A nanobody against a MoaD/ThiS family protein

Our starting design is a nanobody that sits across an acidic helix of its target, a MoaD/ThiS family protein from Methanobacterium. Every structure and binding verdict here comes from computation rather than experiment.

The target: MEFSKKKGDLLTKIKFLGSIREITGEKEFNIDFKGNLGDILDILDERYGKFKENILDDNGKIKDYIKILINGESPDSEDFYAYSLKNSDEIVIFQTIAGG

The starting nanobody: QVQLQESGGGLVQAGESLRLSCAASGGTSSIRRMGWFRQAPGKEREFVASILVKNDFTYAMDFVKGRFTISRDNSKNTLYLQMNSLKPEDTAVYYCAASPPRRGKSSRYNFDYWGQGTQVTVSS

Computed backbone of the complex, before any changes:
Amino acid sequence: MEFSKKKGDLLTKIKFLGSIREITGEKEFNIDFKGNLGDILDILDERYGKFKENILDDNGKIKDYIKILINGESPDSEDFYAYSLKNSDEIVIFQTIAGG
Amino acid sequence: QVQLQESGGGLVQAGESLRLSCAASGGTSSIRRMGWFRQAPGKEREFVASILVKNDFTYAMDFVKGRFTISRDNSKNTLYLQMNSLKPEDTAVYYCAASPPRRGKSSRYNFDYWGQGTQVTVSS
């Protein structure tokens, strides 16, 4: 299926689910972005304040109950700060249900 | 260690412009991000805008978008903030900040190095 590209379709889309929305106060944030996942997390922390405090542990790793998906999949990179993003990528950030 | 020195602050009338500069020295080849923050009397320091050194990608908060432009001069290790259409609520001490490369160790801060600040006062 051929997909027609439009200017809006080239934005990086970041969706916040469940309890993450309590930190952001919004369901999504779209940005014309070039960089890696670590740069996105920096921008989110700048925009919302205390974002990294809620999703990273004291060692700077993503907390065990927080998930970040890129286009529906977990990043394969051992260093998520270096995971390269493309325009039109979709990032979903949410808290898993413990024990579930 | 990275050292940052702001300049260009002053007293201006509402609607006027100022350009802030921040000269970076020491260890500057490792700087990953640079940014501007501000702190008004009695308020917490707040983020204004940042620039990613590797590709000059910029991000600015909505309250200054369209009025303030962050930029830098690669050849001089200097960060700028062009502030147009200034309002009295922009009155604050403006701080330059920088972040070296890092891998989320015990610190979760975006910026590790800070200047001493430059005062911007906008009168009505």

Numbering is sequential along each chain, not by an antibody scheme. In CDR1, Arg32 forms salt bridges with the target's Asp39 and Asp42, and Arg33 with its Asp42 and Glu46. In CDR2, Phe57 and Tyr59 lie against the target's Ile43 and nearby residues. In CDR3, Asn110 hydrogen-bonds to the helical surface, while Arg108 reaches the target's loop at Asp57 and Asp58. We compare each variant with the incumbent, the best design so far.

1. The interaction made by the Arg103→Gln/Asn110→Lys variant is predicted to lose strength against the starting design, which stays. In CDR3, Asn110 hydrogen-bonds to the target's Asp45, Lys52 and Asp42 backbone, whereas lysine only grazes Asp45. Gln103 gives up a faint touch on the target's Tyr81. The lost hydrogen bonds are the likelier cause, though the substitutions are not separated.

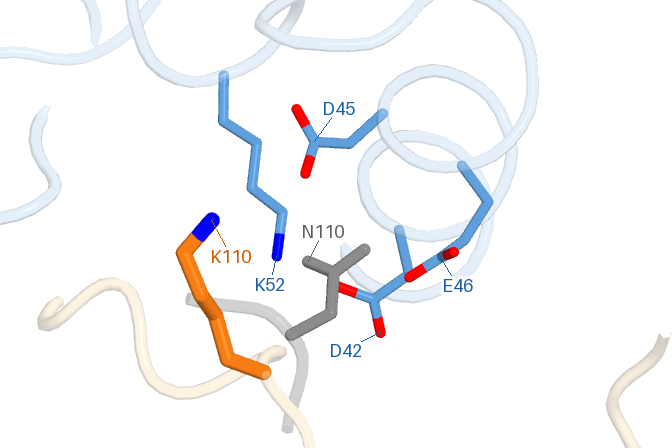
Asn110→Lys beside the target's Asp42, Asp45, Glu46 and Lys52, with the old side chain gray, the new one orange and target residues blue. Each close-up shows one of several predicted models, with close polar atoms joined by dashes; only those that persist from model to model count as bonds in the text.

2. With Phe57→Glu/Lys105→Val, predicted affinity falls sharply. No reliable placement emerges for the variant. Phe57 ordinarily nestles among the target's Ile31, Asp32, Phe33 and Ile43, while CDR3's Lys105 only skims its Asn59 and Gly60. A carboxylate plausibly suits that largely hydrophobic patch poorly, but either change could contribute.

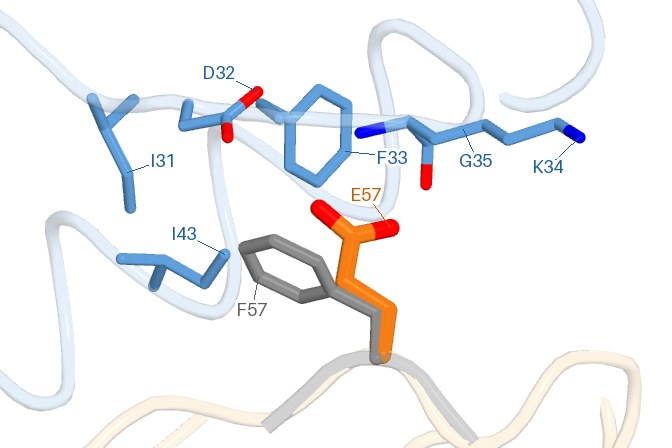
Phe57→Glu, laid onto the earlier pose, near the target's Ile31, Asp32, Phe33 and Ile43.

3. Relative to the incumbent, Arg33→Tyr/Ser50→Gly makes a much poorer predicted binder. Its position on the target becomes uncertain. Tyrosine cannot replace Arg33's salt bridges to the target's Asp42 and Glu46, and glycine removes a CDR2 hydroxyl lying near Glu46. We cannot divide the blame from this pair.

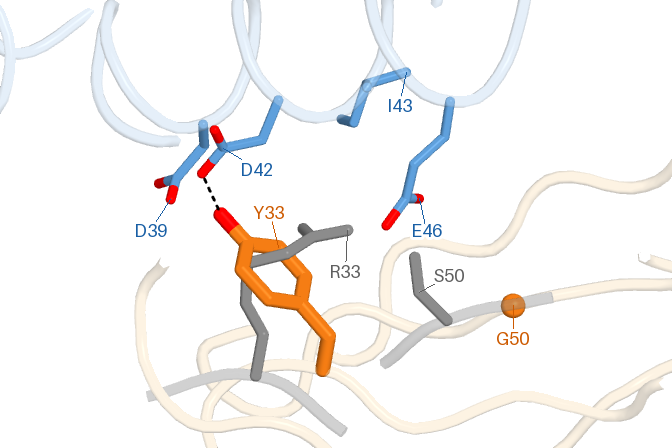
Arg33→Tyr/Ser50→Gly with the target's Asp39, Asp42, Ile43 and Glu46.

4. Arg32→Tyr is flagged as a possible no-op for predicted affinity, and is not kept. Salt bridges to the target's Asp39 and Asp42 give way to glancing contacts. Apparently this CDR1 charge is dispensable, however useful it looks in the structure.

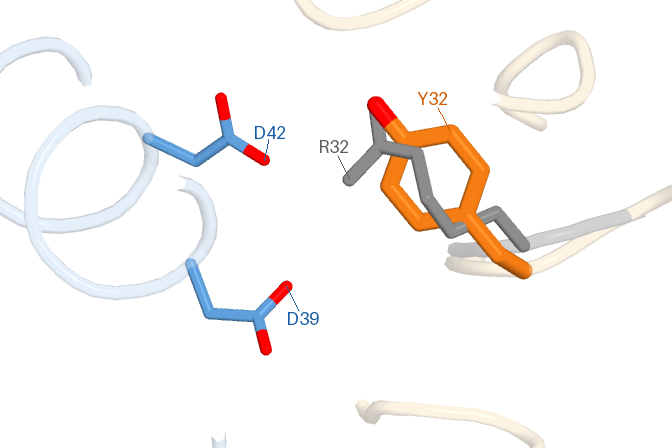
Arg32→Tyr beside the target's Asp39 and Asp42.

5. The effect of Phe111→Tyr on modelled binding is positive, and this variant becomes the incumbent. The CDR3 phenylalanine only brushes the target's Glu46; tyrosine hydrogen-bonds to it. Keeping the ring while adding a donor for the carboxylate seems to outweigh the loss of Asn110's hydrogen bond to the target's Asp45.

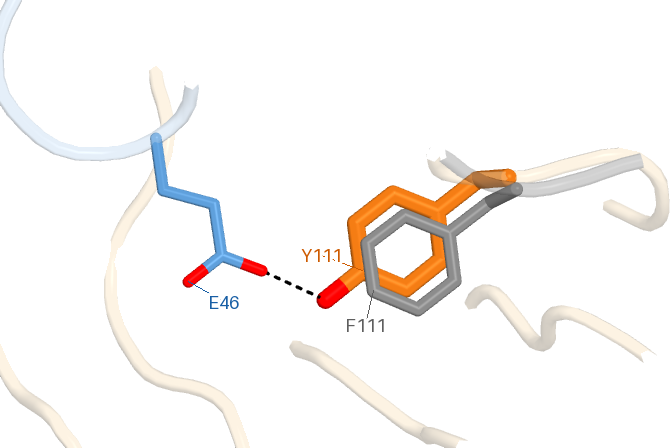
Phe111→Tyr beside the target's Glu46.

6. Given Asn55→Leu, predicted binding stays about level, so the incumbent remains. In the incumbent, this CDR2 asparagine hardly reaches the target's Lys34. Leucine rests against its Asp39 and Ile43, but the nanobody docks differently, and the new packing brings no evident net benefit.

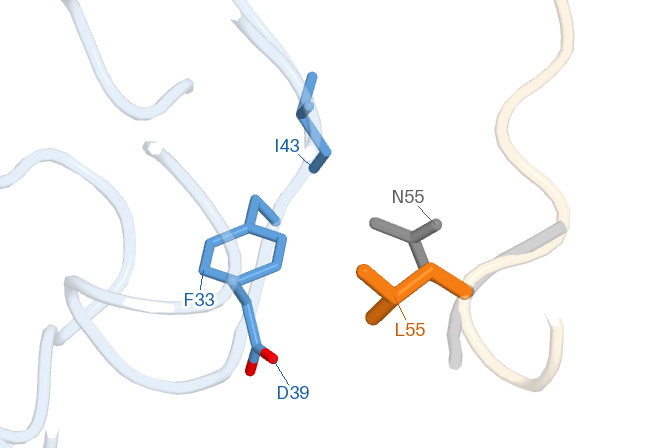
Asn55→Leu, with the old binder laid onto the new pose, near the target's Phe33, Asp39 and Ile43.

7. The interaction made by the Arg33→Tyr variant is computed to be far weaker than the incumbent's. There is no dependable docking, and this time the substitution stands alone. Arg33 lies along the target's Asp42 and pairs with both it and Glu46, so we infer that its long, positive side chain anchors the nanobody to the helix.

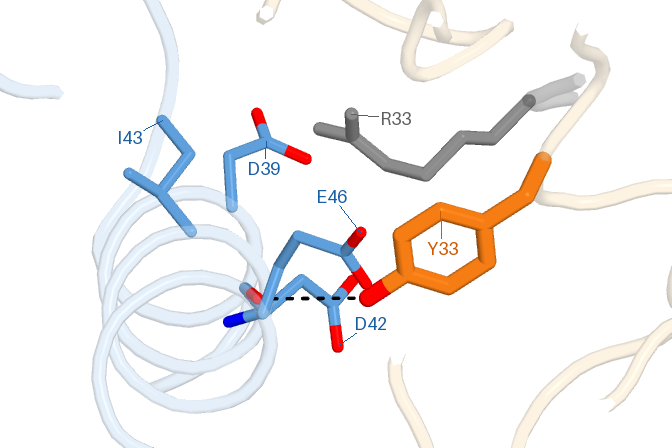
Arg33→Tyr with the target's Asp39, Asp42, Ile43 and Glu46.

8. With Ser50→Asn/Leu52→Tyr, expected affinity falls steeply. The complex has no well-defined arrangement. In the incumbent, Ser50 hydrogen-bonds to the target's Glu46 and Leu52 leans on its Asp39. Both CDR2 replacements are larger, so crowding is a reasonable guess, without telling us which matters.

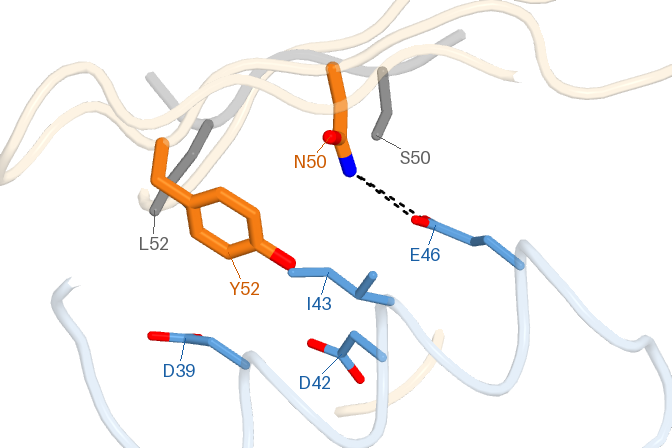
Leu52→Tyr/Ser50→Asn with the target's Asp39, Asp42, Ile43 and Glu46.

9. Relative to the incumbent, Arg32→Tyr/Asn55→Thr makes a better predicted binder, and we carry both forward alongside Tyr111. Tyr32 trades a salt bridge with the target's Asp42 for hydrogen bonds to its Asn36 and Asp39, also lying against Asp39. Thr55 makes no lasting contact.

Elsewhere, framework Asp62 gains a salt bridge with the target's Arg47, and Arg102 and Lys105 engage its Tyr81 and Asn59 respectively, while Arg108 loses a hydrogen bond to its Leu56 backbone. Since Arg32→Tyr alone was neutral before Tyr111 arrived, the credit belongs to the pair in this setting.

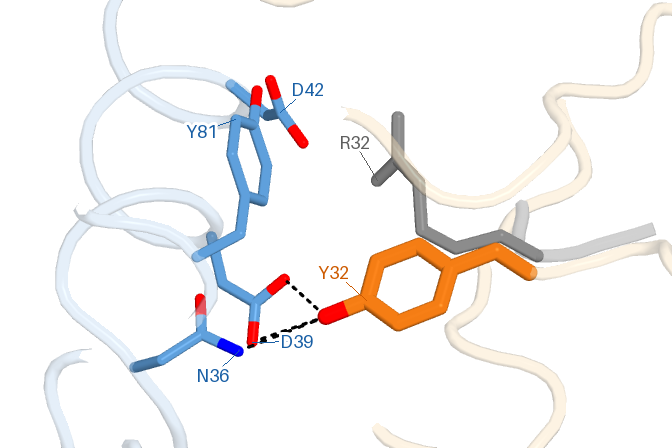
Arg32→Tyr with the target's Asn36, Asp39, Asp42 and Tyr81.

10. Tyr32→Arg/Tyr111→Phe is flagged as a possible loss of predicted affinity, and the incumbent stays. The nanobody sits differently, and neither restored residue holds a steady contact. The tyrosines' hydrogen bonds to the target's Asn36, Asp39 and Glu46 disappear. What remains is the starting design plus Thr55, so threonine alone does not reproduce the gains.

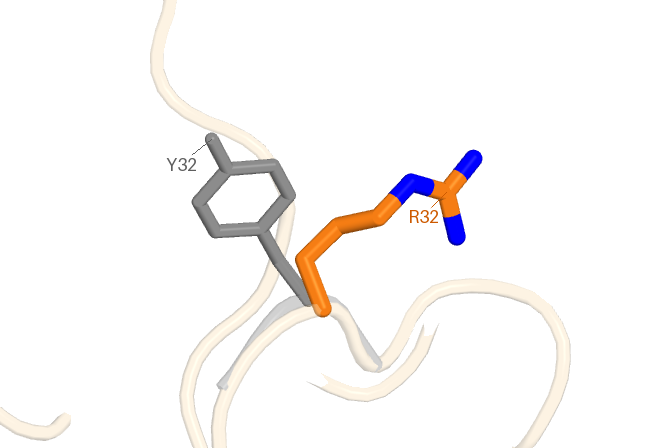
Tyr32→Arg, with the old binder laid onto the new pose and no target residue close enough to draw.

11. The effect of Arg33→Asn/Ser107→Gln on computed binding is strongly negative. The docking changes. Arg33's salt bridges to the target's Asp39, Asp42 and Glu46 shrink to a slight touch on Glu46. In CDR3, residue 107 leaves the target's Phe80, and its backbone hydrogen bond moves from Lys52 to Asp45. This fits an anchoring role for Arg33, though Gln107 may share responsibility.

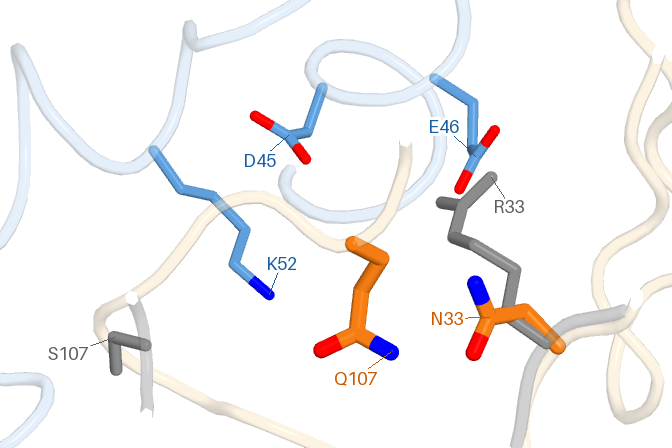
Ser107→Gln/Arg33→Asn, with the old binder laid onto the new pose, near the target's Asp45, Glu46 and Lys52.

12. Given Ser50→Asp, predicted binding drops a long way. The nanobody finds no convincing seat. Serine can donate a hydrogen bond to the target's Glu46, whereas aspartate brings a like charge toward it. Repulsion is plausible here, and the loss of a small hydroxyl is common to the other substitutions at this position.

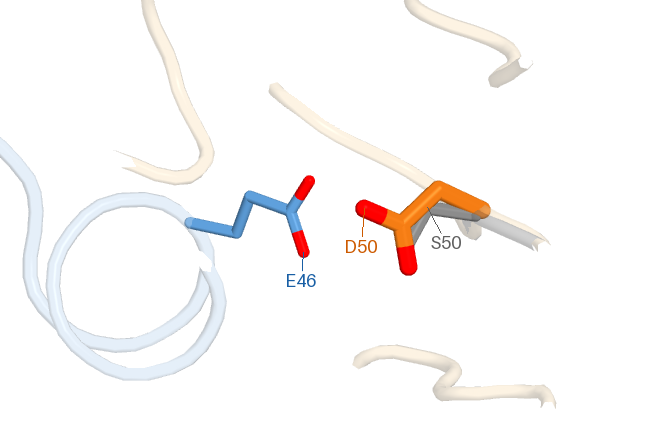
Ser50→Asp, laid onto the earlier pose, beside the target's Glu46.

13. The interaction made by the Phe57→Lys variant loses much of the incumbent's predicted strength. Where the ring meets the target's Ile31, Asp32, Phe33 and Ile43, lysine retains only Phe33. Even on this acidic target, a positive charge seems a poor exchange for a broad nonpolar face.

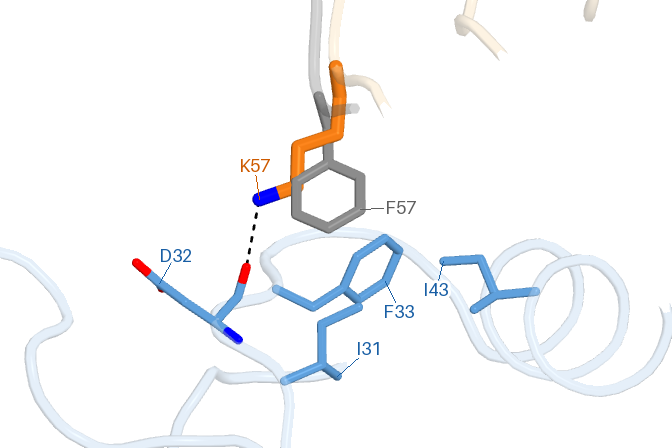
Phe57→Lys with the target's Ile31, Asp32, Phe33 and Ile43.

14. With Tyr59→Leu, modelled affinity falls heavily. This CDR2 tyrosine covers the target's Phe29, Ile31, Ile43 and Arg47, and hydrogen-bonds to Arg47. Leucine, in an altered orientation of the nanobody, only skims the target's Glu46. Hydrophobicity alone appears insufficient without the ring's reach or its hydroxyl.

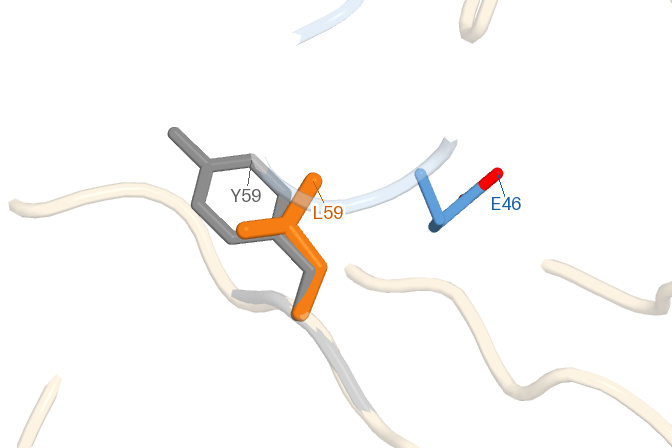
Tyr59→Leu, with the old binder laid onto the new pose, near the target's Glu46.

15. Relative to the incumbent, Leu52→Met/Phe57→Tyr is expected to bind much more poorly. The nanobody repositions: residue 52 moves from the target's Phe33 and Asp39 to its Asp42 and Glu46. Tyr57 keeps the target's Ile31 and Ile43 but exchanges Asp32 and Phe33 for Phe29 and Arg47. Both substitutions look conservative, which suggests that CDR2's fit is exacting, though neither is isolated.

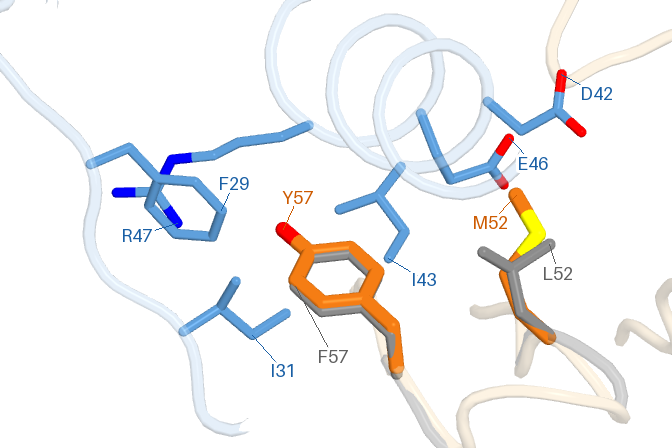
Phe57→Tyr/Leu52→Met, with the old binder laid onto the new pose, near the target's Phe29, Ile31, Asp42, Ile43, Glu46 and Arg47.

16. Tyr32→Lys/Tyr109→Phe is flagged as a possible large loss of predicted affinity. Lys32 forms salt bridges with the target's Asp39 and Asp42, replacing tyrosine's hydrogen bonds and packing. In CDR3, residue 109 swaps a faint contact with the target's Lys52 for one with Asp45. The nanobody also loses Arg33's packing, Asp62's salt bridge and Arg102's contact with the target's Tyr81. New charge pairs evidently need not compensate for losses elsewhere.

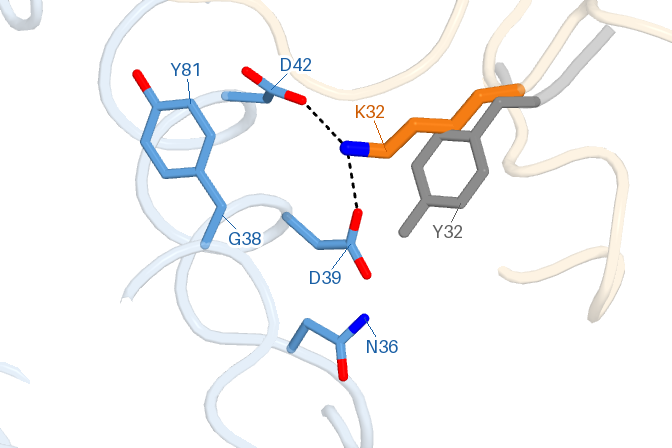
Tyr32→Lys with the target's Asn36, Gly38, Asp39, Asp42 and Tyr81.

17. The effect of Ser50→His/Lys105→His on predicted binding is severely negative. The variant cannot be placed reliably. Ser50's hydroxyl, which bonds to the target's Glu46, becomes a bulky ring. Lys105, which rests on the target's Asn59 and bonds to it backbone to backbone, changes too. Earlier results make position 50 a suspect without clearing 105.

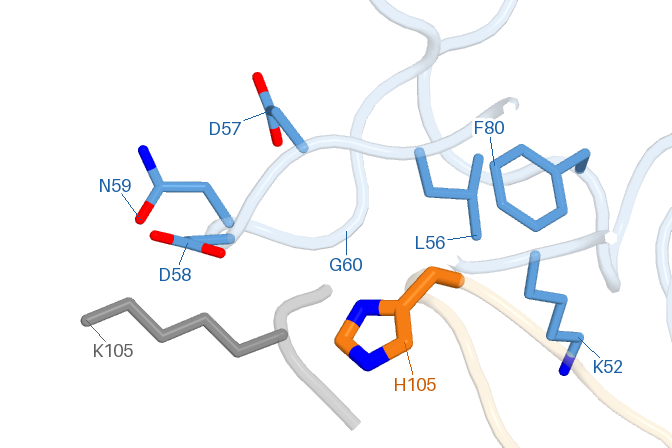
Lys105→His, laid onto the earlier pose, by the target's loop from Leu56 to Gly60, with its Lys52 and Phe80.

18. Given Ser107→Tyr, computed binding stays roughly level, and we keep serine. The backbone hydrogen bond to the target's Lys52 survives, while packing moves from its Phe80 to Gly60 and Tyr81. Tyr111 gains packing against the target's Glu46, but Arg102 loses Tyr81 and Lys105 loses its backbone bond. The gains and losses seem to cancel.

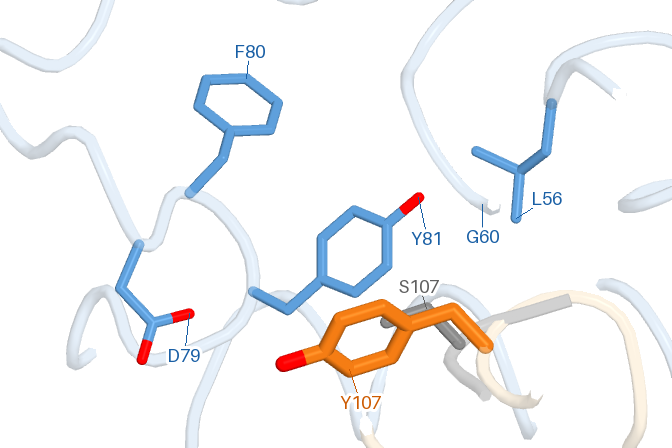
Ser107→Tyr with the target's Leu56, Gly60, Asp79, Phe80 and Tyr81.

19. The interaction made by the Ser107→Ala/Tyr111→Trp variant is predicted to be much weaker than the incumbent's. The nanobody shifts. Ala107 keeps its bond to the target's Lys52 and adds contacts with Leu56, Gly60 and Tyr81, and Arg102 and Tyr109 also find new contacts. But Trp111 scarcely reaches the target's Glu46, Lys105 releases Asn59, and Asn110 loses its bond to Asp45. Losing Tyr111's hydroxyl is a plausible cause, though alanine is untested alone.

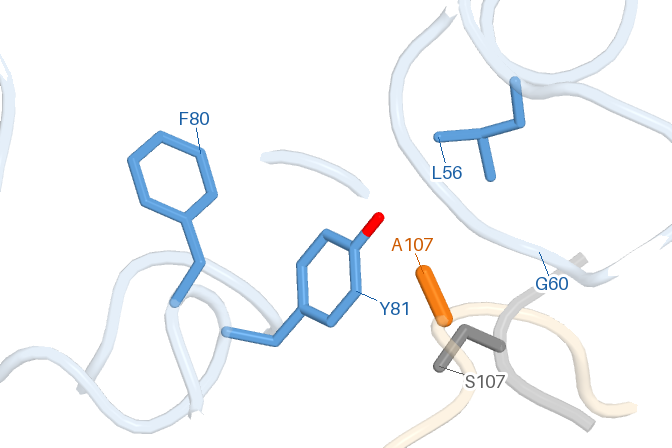
Ser107→Ala with the target's Leu56, Gly60, Phe80 and Tyr81.

The best design overall is the ninth variant, carrying Arg32→Tyr/Asn55→Thr/Phe111→Tyr. Its interface is modelled with confidence, and it is predicted to bind far better than the starting design.

The final nanobody: QVQLQESGGGLVQAGESLRLSCAASGGTSSIYRMGWFRQAPGKEREFVASILVKTDFTYAMDFVKGRFTISRDNSKNTLYLQMNSLKPEDTAVYYCAASPPRRGKSSRYNYDYWGQGTQVTVSS

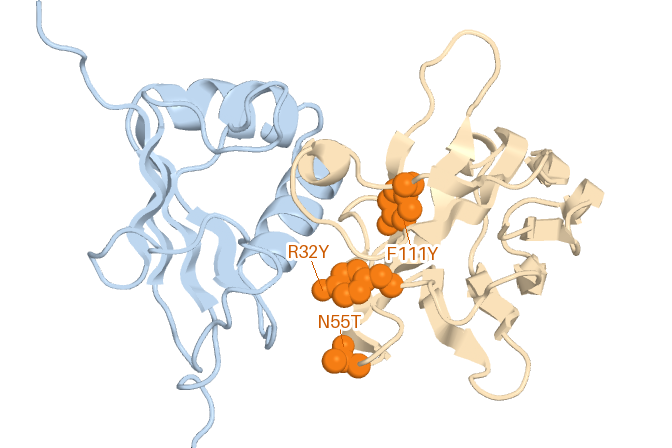
The whole final complex, with the target pale blue, the binder pale orange and the side chains that differ from the start as orange spheres.

So what does this target want? On its acidic helix, the predictions favor a nanobody with arginine at 33, spanning the target's Asp39, Asp42 and Glu46, and with hydroxyls facing Glu46: a small serine at 50 and a tyrosine at 111. Over the target's hydrophobic patch of Phe29, Ile31, Phe33 and Ile43, they favor the nanobody's Phe57 and Tyr59, the latter also bonding to the target's Arg47. Tyr32 is favored in company with Thr55 and Tyr111. The nanobody's Leu52 and Asn110 look worth keeping, though each is changed only in a pair, while positions 55 and 107 show some tolerance.

The predictions argue against removing the charge at the nanobody's position 33, adding charge at 57, placing an acid at 50, or trading the ring at 59 for leucine. Nor do they reward positive charge simply because the target is acidic: they favor side chains that fit their own spot and preserve the contacts around them.